Substitutions in a minibinder against RNA 2',3'-cyclic phosphodiesterase

The target was a bacterial RNA 2',3'-cyclic phosphodiesterase.

Target sequence: MADKIRTFIAISLPDHVLHGIGNVQASLKRSGFNIRWVRKEGIHLTLRFLGDVPKVRVEQISSAISAAVMGFSPFTLKGHGVGVFPDLRRPRVVWVGISGNLEVLRNLHGKLESQLKGIGFAREKRPLKGHLTVGRIKKRIDKAELKTALEGLEGFETDPFTAEAVILYQSTLRPQGAVYTKLSEVNLGV

Starting binder: DEEESEEETMVWWLFQEFLNENGLSPDEELEKIFFEKFKQFMLGDDDDETFDGIYEYMKEAIEAAQ

Modelled complex:
């Protein structure tokens, strides 16, 4: 029987961006919130969750990614702003937003969805919300204090970074959290 | 219209984060359950116990489906 692995497609972040995000996490940690913080190795810009896929399809998915990035050059993004999903009434995820060449990011995502549809993955209908997950709220939290802390982070930005590759990751759940393994890395054009 | 679509988008990304957090894969039945429970959660009082109940219900439903 073919083994299945959990997969997702993402853009990885350079160390200087991860350092900037670490400063956001440190600021919120000082406020004492009961938040499970994402380790820097787990912070990435997710483009598509695929779920469990047969291992034998990895090359097919990688080829779809290659086709999707064809015609795209590396482009500039930056981490921008700090927010929560779904909103401050019911905060469950803390994220850093994305700014920069968002039109290019949106077009790349559209091409990716089109290529994945061509190999049997139903097209995601919802638009990409570019975000970097930095913490997860697992228990009751003081919402007014969280709002105040987020206001103190208003205007947060990282230095710009270049999106240079789209990566297919395997996700393995461990007691300490998910562990990500690069299955394929597809560079944007030069 | 746009406001509903935007809310659906935010809830959908929350659902994807939930799946990833728990090592789960997309599933049509699970998506229906999540959106129905989340809609109830948003229409109810501002009670964190109701939302925590959705989370635990989702985990139990996933395990029962296995």
């Amino acid at each position: 029987m073919a083994d299945k692995i959990r997969t997702f497609i993402a853009i990885s972040l350079p160390d200087h961006v991860l350092h900037g995000i670490g400063n956001v996490q440190a600021s919120l940690k000082r406020s004492g919130f009961n938040i499970r913080w994402v380790r820097k190795e787990g912070i990435h810009l997710t483009l598509r969750f695929l779920g469990d896929v047969p291992k034998v399809r990895v090359e097919q998915i990688s080829s779809a990614i290659s086709a999707a990035v064809m015609g795209f050059s590396p482009f500039t993004l930056k981490g921008h702003g700090v927010g929560v999903f779904p909103d401050l009434r019911r905060p469950r995820v803390v994220w850093v937003g994305i700014s920069g060449n968002l039109e290019v990011l949106r077009n790349l995502h559209g091409k990716l969805e089109s290529q994945l549809k061509g190999i049997g993955f139903a097209r995601e209908k919802r638009p990409l919300k570019g975000h970097l997950t930095v913490g997860r709220i697992k228990k009751r939290i003081d919402k007014a204090e969280l709002k105040t802390a987020l206001e103190g982070l208003e205007g947060f930005e990282t230095d710009p970074f270049t999106a240079e590759a789209v990566i297919l990751y395997q996700s393995t759940l461990r007691p300490q959290g998910a562990v990500y393994t690069k299955l394929s890395e597809v560079n944007l054009g030069v | 219209d746009e406001e509903e679509s935007e809310e659906e988008t935010m809830v959908w990304w929350l659902f994807q984060e939930f799946l990833n957090e728990n090592g789960l894969s997309p599933d049509e039945e699970l998506e229906k359950i999540f959106f129905e429970k989340f809609k109830q959660f948003m229409l109810g009082d501002d009670d964190d116990e109701t939302f925590d109940g959705i989370y635990e219900y989702m985990k139990e439903a996933i395990e029962a489906a296995q």

All structures and binding effects here were computed predictions, not measurements.

The first mutant changed the starting binder, the initial reference, from D to Q at position 1 and T to I at position 9. D1 had no stable contact, while T9, in helix 1, lay against target R126 and P127. The changes did not alter predicted affinity. I9 kept only target P127, and binder W12 lost its hydrogen bond to target E124, at no evident cost.

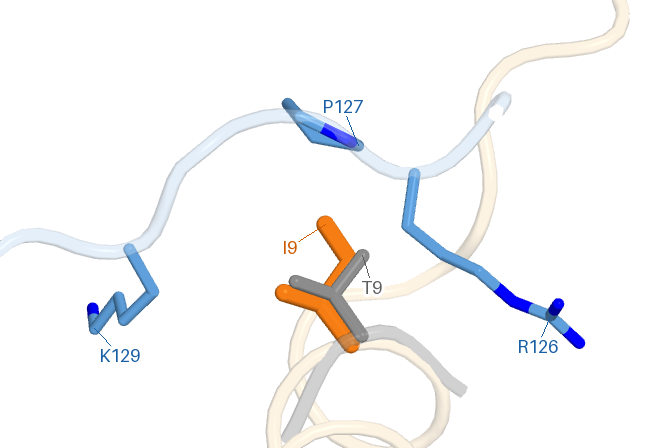
T to I at position 9 near target R126, P127 and K129, with the old side chain gray, the new one orange and target residues blue. Each close-up shows one of several predicted models, with close polar atoms joined by dashes; the discussion ignores those that don't recur across predictions.

Next came F to D at position 51, in helix 3, where the ring had rested on target R92. Modelled binding persisted unchanged. D51 only grazed target R140, but binder Y55 now met target R92, perhaps compensating.

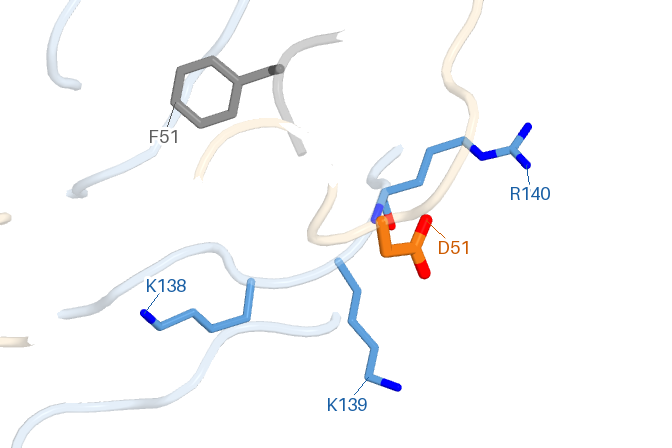
F to D at position 51 near target K138, K139 and R140, with the old binder superposed on the new pose.

D to Q at position 46 replaced a loop residue that had brushed target R89, R90 and K143. Computed binding stayed put. Q46 made a backbone hydrogen bond to target R90, without apparent benefit.

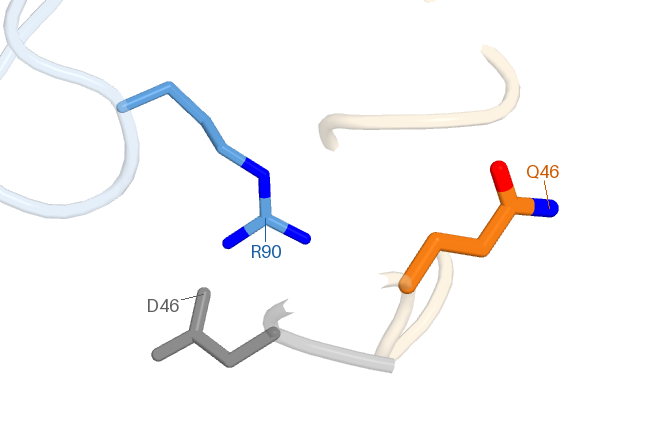
D to Q at position 46 near target R90, with the old binder superposed on the new pose.

The same lightly engaged residue was then changed from D to Y. Under this substitution, predicted affinity held steady. Y46 found no lasting partner, suggesting that the side chain here mattered little. The starting binder remained the reference.

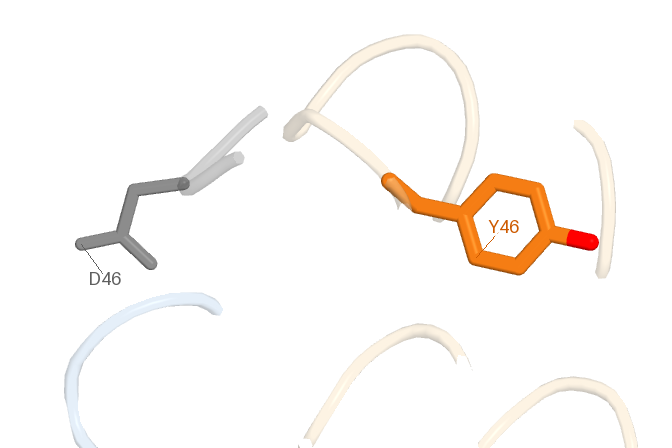
D to Y at position 46, with the old binder superposed on the new pose and no target residue near enough to draw.

L to I at position 14 was paired with D to E at position 47. L14, in helix 1, had touched target F85, P86 and R92, while loop residue D47 had skimmed target R90 and R140. Bearing both, the binder was predicted to bind more strongly, and it became the reference. I14 settled against target F85 and V93, and E47 formed a salt bridge with target K143, although binder E21 lost its bridges to target R36 and K138. The β-branched isoleucine may have fitted the hydrophobic patch better, or glutamate's longer reach may have helped; neither was tested alone.

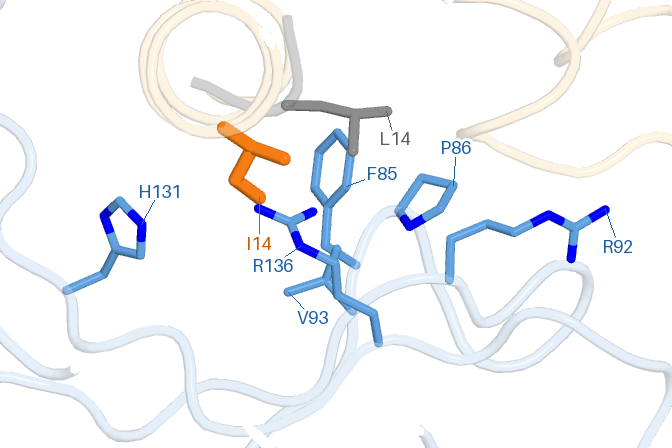
L to I at position 14 among target F85, P86, R92, V93, H131 and R136.

W to Y at position 12 replaced a helix 1 residue that had lain against target E124 and R126 and hydrogen-bonded to the former. It produced weaker predicted binding and was dropped. Y12 kept those contacts, so they did not explain the decline. Farther away, binder S25 lost its hydrogen bonds to target D52, a possible contributor.

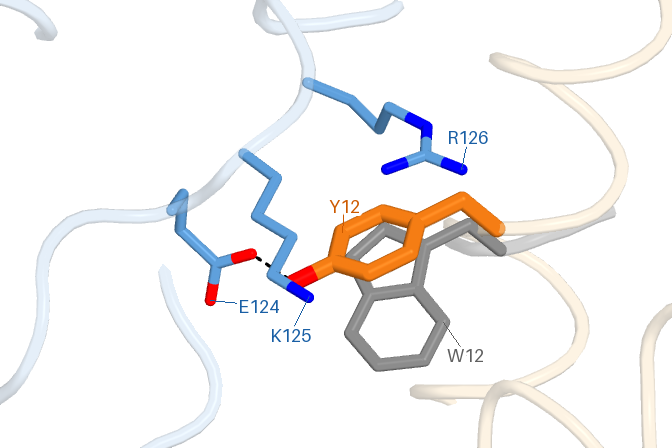
W to Y at position 12 beside target E124, K125 and R126.

V to A at position 11 shortened a helix 1 side chain that had touched target F85. The change increased predicted affinity and was carried forward. A11 still reached target F85, and binder T9 gained target K129, while binder W12 and F51 lost some packing. The smaller, helix-favoring alanine may have let the helix seat better.

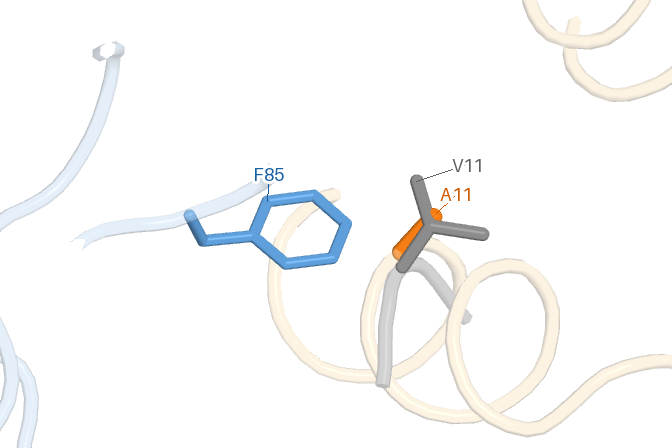
V to A at position 11 beside target F85.

The next mutant combined W to V at position 12 with Y to H at position 55. W12 had engaged target E124 and R126, and Y55, in helix 3, had leaned on target K138. For this mutant, computed binding was about unchanged, and the reference stood. V12 retained only target R126, while H55 added packing and a hydrogen bond with target R136. Loss and gain may have cancelled.

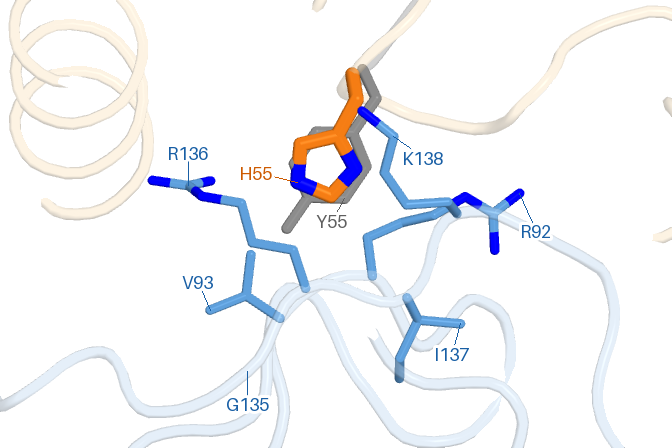
Y to H at position 55 near target R92, V93, R136 and K138.

D to Q at position 48 neutralized a loop residue that had formed a salt bridge with target R140. Predicted binding stayed level, and the substitution was not kept. Q48 had no stable contact, so the bridge was apparently dispensable.

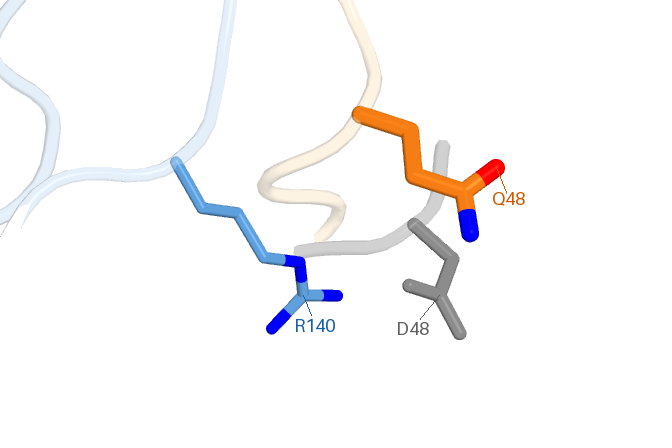
D to Q at position 48 near target R140, with the old binder superposed on the new pose.

W to Y at position 12 returned, now with N to D at position 20. W12 had contacted target E124 and R126, and N20, late in helix 1, had rested on target F8 and F49. Under the pair, modelled affinity held steady, and neither was retained. Y12 kept both partners, while D20 formed a salt bridge with target R6 and hydrogen bonds with target S171 and Y180. These may have offset a cost of tyrosine, though that cost had been seen in an earlier reference.

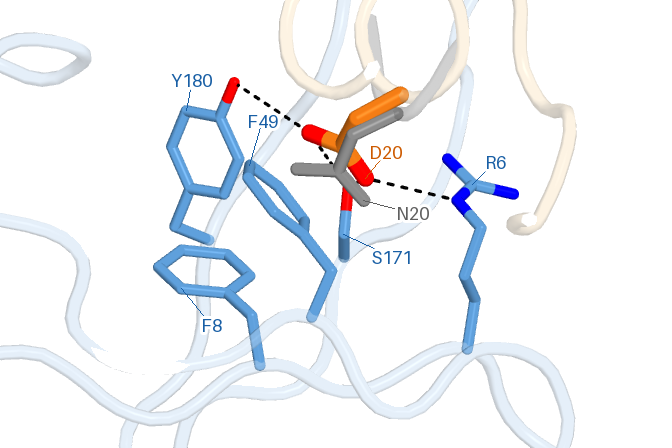
N to D at position 20 among target R6, F8, F49, S171 and Y180.

N to E at position 20 was then combined with G to A at position 53. N20 had sat against target F8 and F49, and G53, in helix 3, had scarcely reached target R92. Bearing these, the binder was predicted to bind far less strongly, and both were discarded. The pose shifted, E20 held only a hydrogen bond to target Y180, and A53 had no steady partner. Glutamate may have been too long for the site, or the added methyl may have disturbed helix 3.

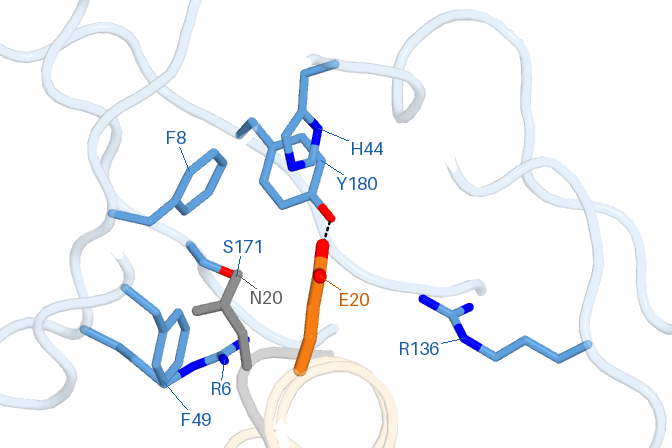
N to E at position 20 near target R6, F8, F49, S171 and Y180.

E to Q at position 47 removed the loop charge that had paired with target K143. The result was essentially unaltered predicted binding, and E47 stayed. Q47 made no lasting contact, and binder D48 also lost its bridge to target R140. This hinted that the earlier gain had owed more to I14 than to the charge of E47.

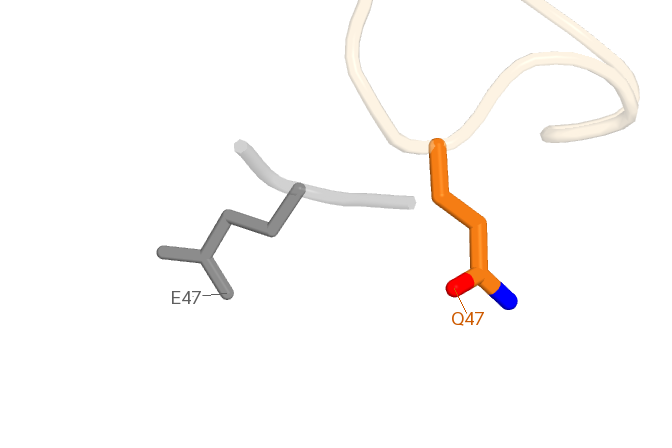
E to Q at position 47, with the old binder superposed on the new pose and no target residue near enough to draw.

D to G at position 45 removed a loop side chain that had grazed target R89. The change did not alter computed affinity and was not adopted. G45 had no stable contact, consistent with a peripheral position.

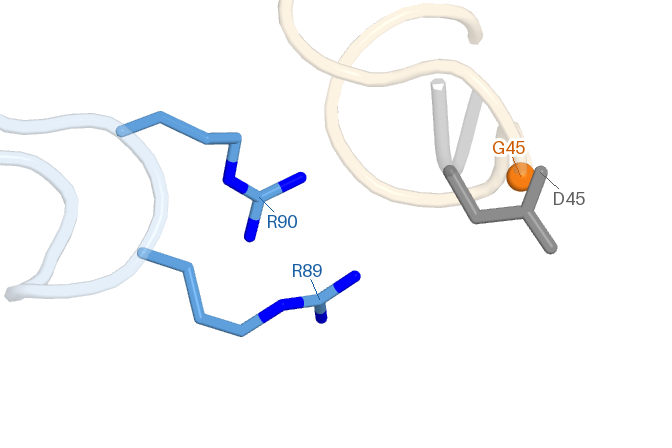
D to G at position 45 near target R89 and R90.

E to R at position 17 came with S to D at position 25. E17, in helix 1, had touched target F49 and hydrogen-bonded to target H131 and T133. S25, in the following loop, had touched target G51 and hydrogen-bonded to target D52. Predicted binding deteriorated sharply, and the reference stood. No reliable pose emerged, so there were no new contacts to read. Charge repulsion was plausible at either site, with arginine entering a basic region and aspartate facing target D52.

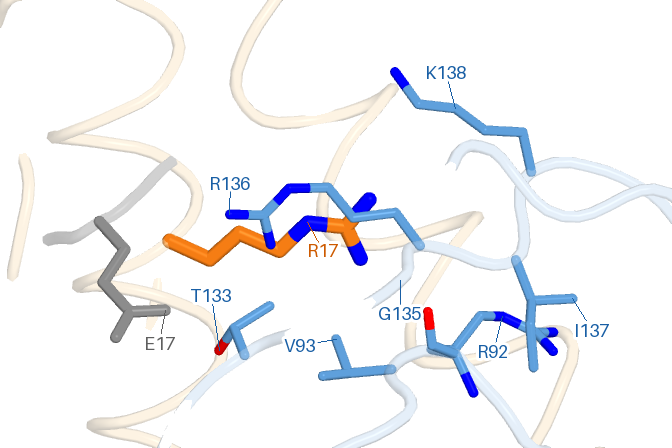
E to R at position 17 near target R92, T133, R136 and K138, with the mutant superposed on the reference pose.

E to K at positions 6 and 31 reversed charges in helices 1 and 2 that had paired with target K129 and R126, respectively. With both made, modelled binding went down, and neither was kept. K6 had no steady partner, and K31 bridged to target E124 instead, which apparently did not repay the lost pairings.

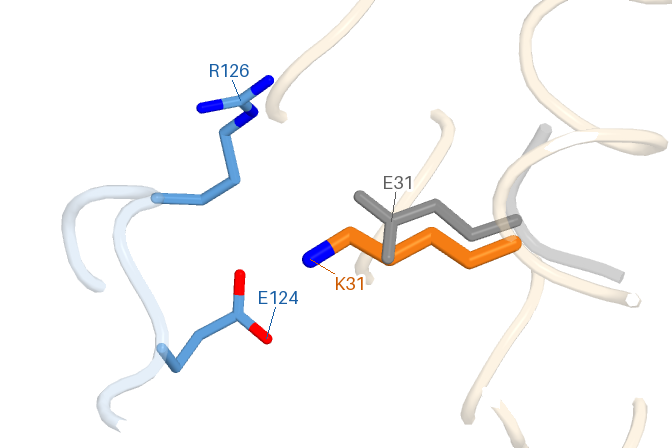
E to K at position 31 near target E124 and R126.

N to T at position 22 altered the end of helix 1, where N22 had lightly touched target L173. Under this substitution, predicted affinity went up greatly, and the mutant became the reference. T22 also only grazed target L173, so its own contacts did not explain the gain. Elsewhere, binder E7 gained packing with target F85 and a salt bridge with target R90, and the backbone hydrogen bond to target R6 passed from binder G23 to L24. The effect may have been an indirect reseating of the helix.

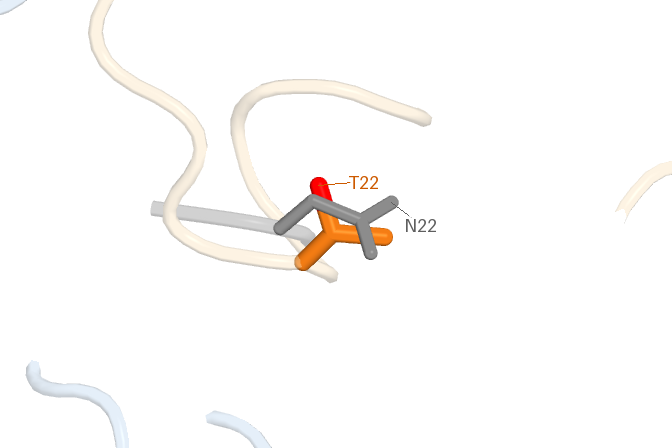
N to T at position 22, with no target residue near enough to draw.

This mutant was the best overall, with far stronger predicted binding than the start. It carried V to A at position 11, L to I at position 14, N to T at position 22 and D to E at position 47.

Final binder: DEEESEEETMAWWIFQEFLNETGLSPDEELEKIFFEKFKQFMLGDDEDETFDGIYEYMKEAIEAAQ

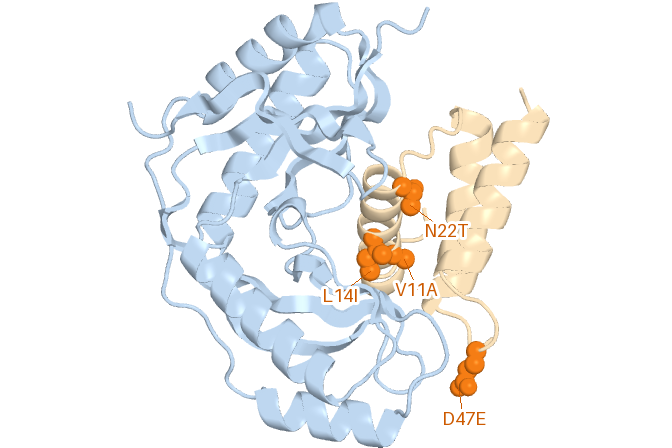
The final complex, with the target pale blue, the binder pale orange and side chains that differ from the start as orange spheres.

The predictions favored an interface carried by helix 1. Binder M10, A11 and I14 covered target F85, with alanine preferred to valine at position 11 and isoleucine probably preferred to leucine at 14. Binder W13, Q16, E17 and N20 gathered around target F49. Tryptophan fared better than tyrosine at position 12, and threonine much better than asparagine at 22. Short polar residues suited position 20, and serine at 25 supplied a hydrogen bond to target D52.

The models also favored keeping acids at binder positions 6, 17 and 31, facing this largely basic surface, whereas single substitutions across loop positions 45 to 48 mattered little. The combinations to avoid, each tested only as a pair, were lysines at 6 and 31, arginine at 17 with aspartate at 25, and glutamate at 20 with alanine at 53.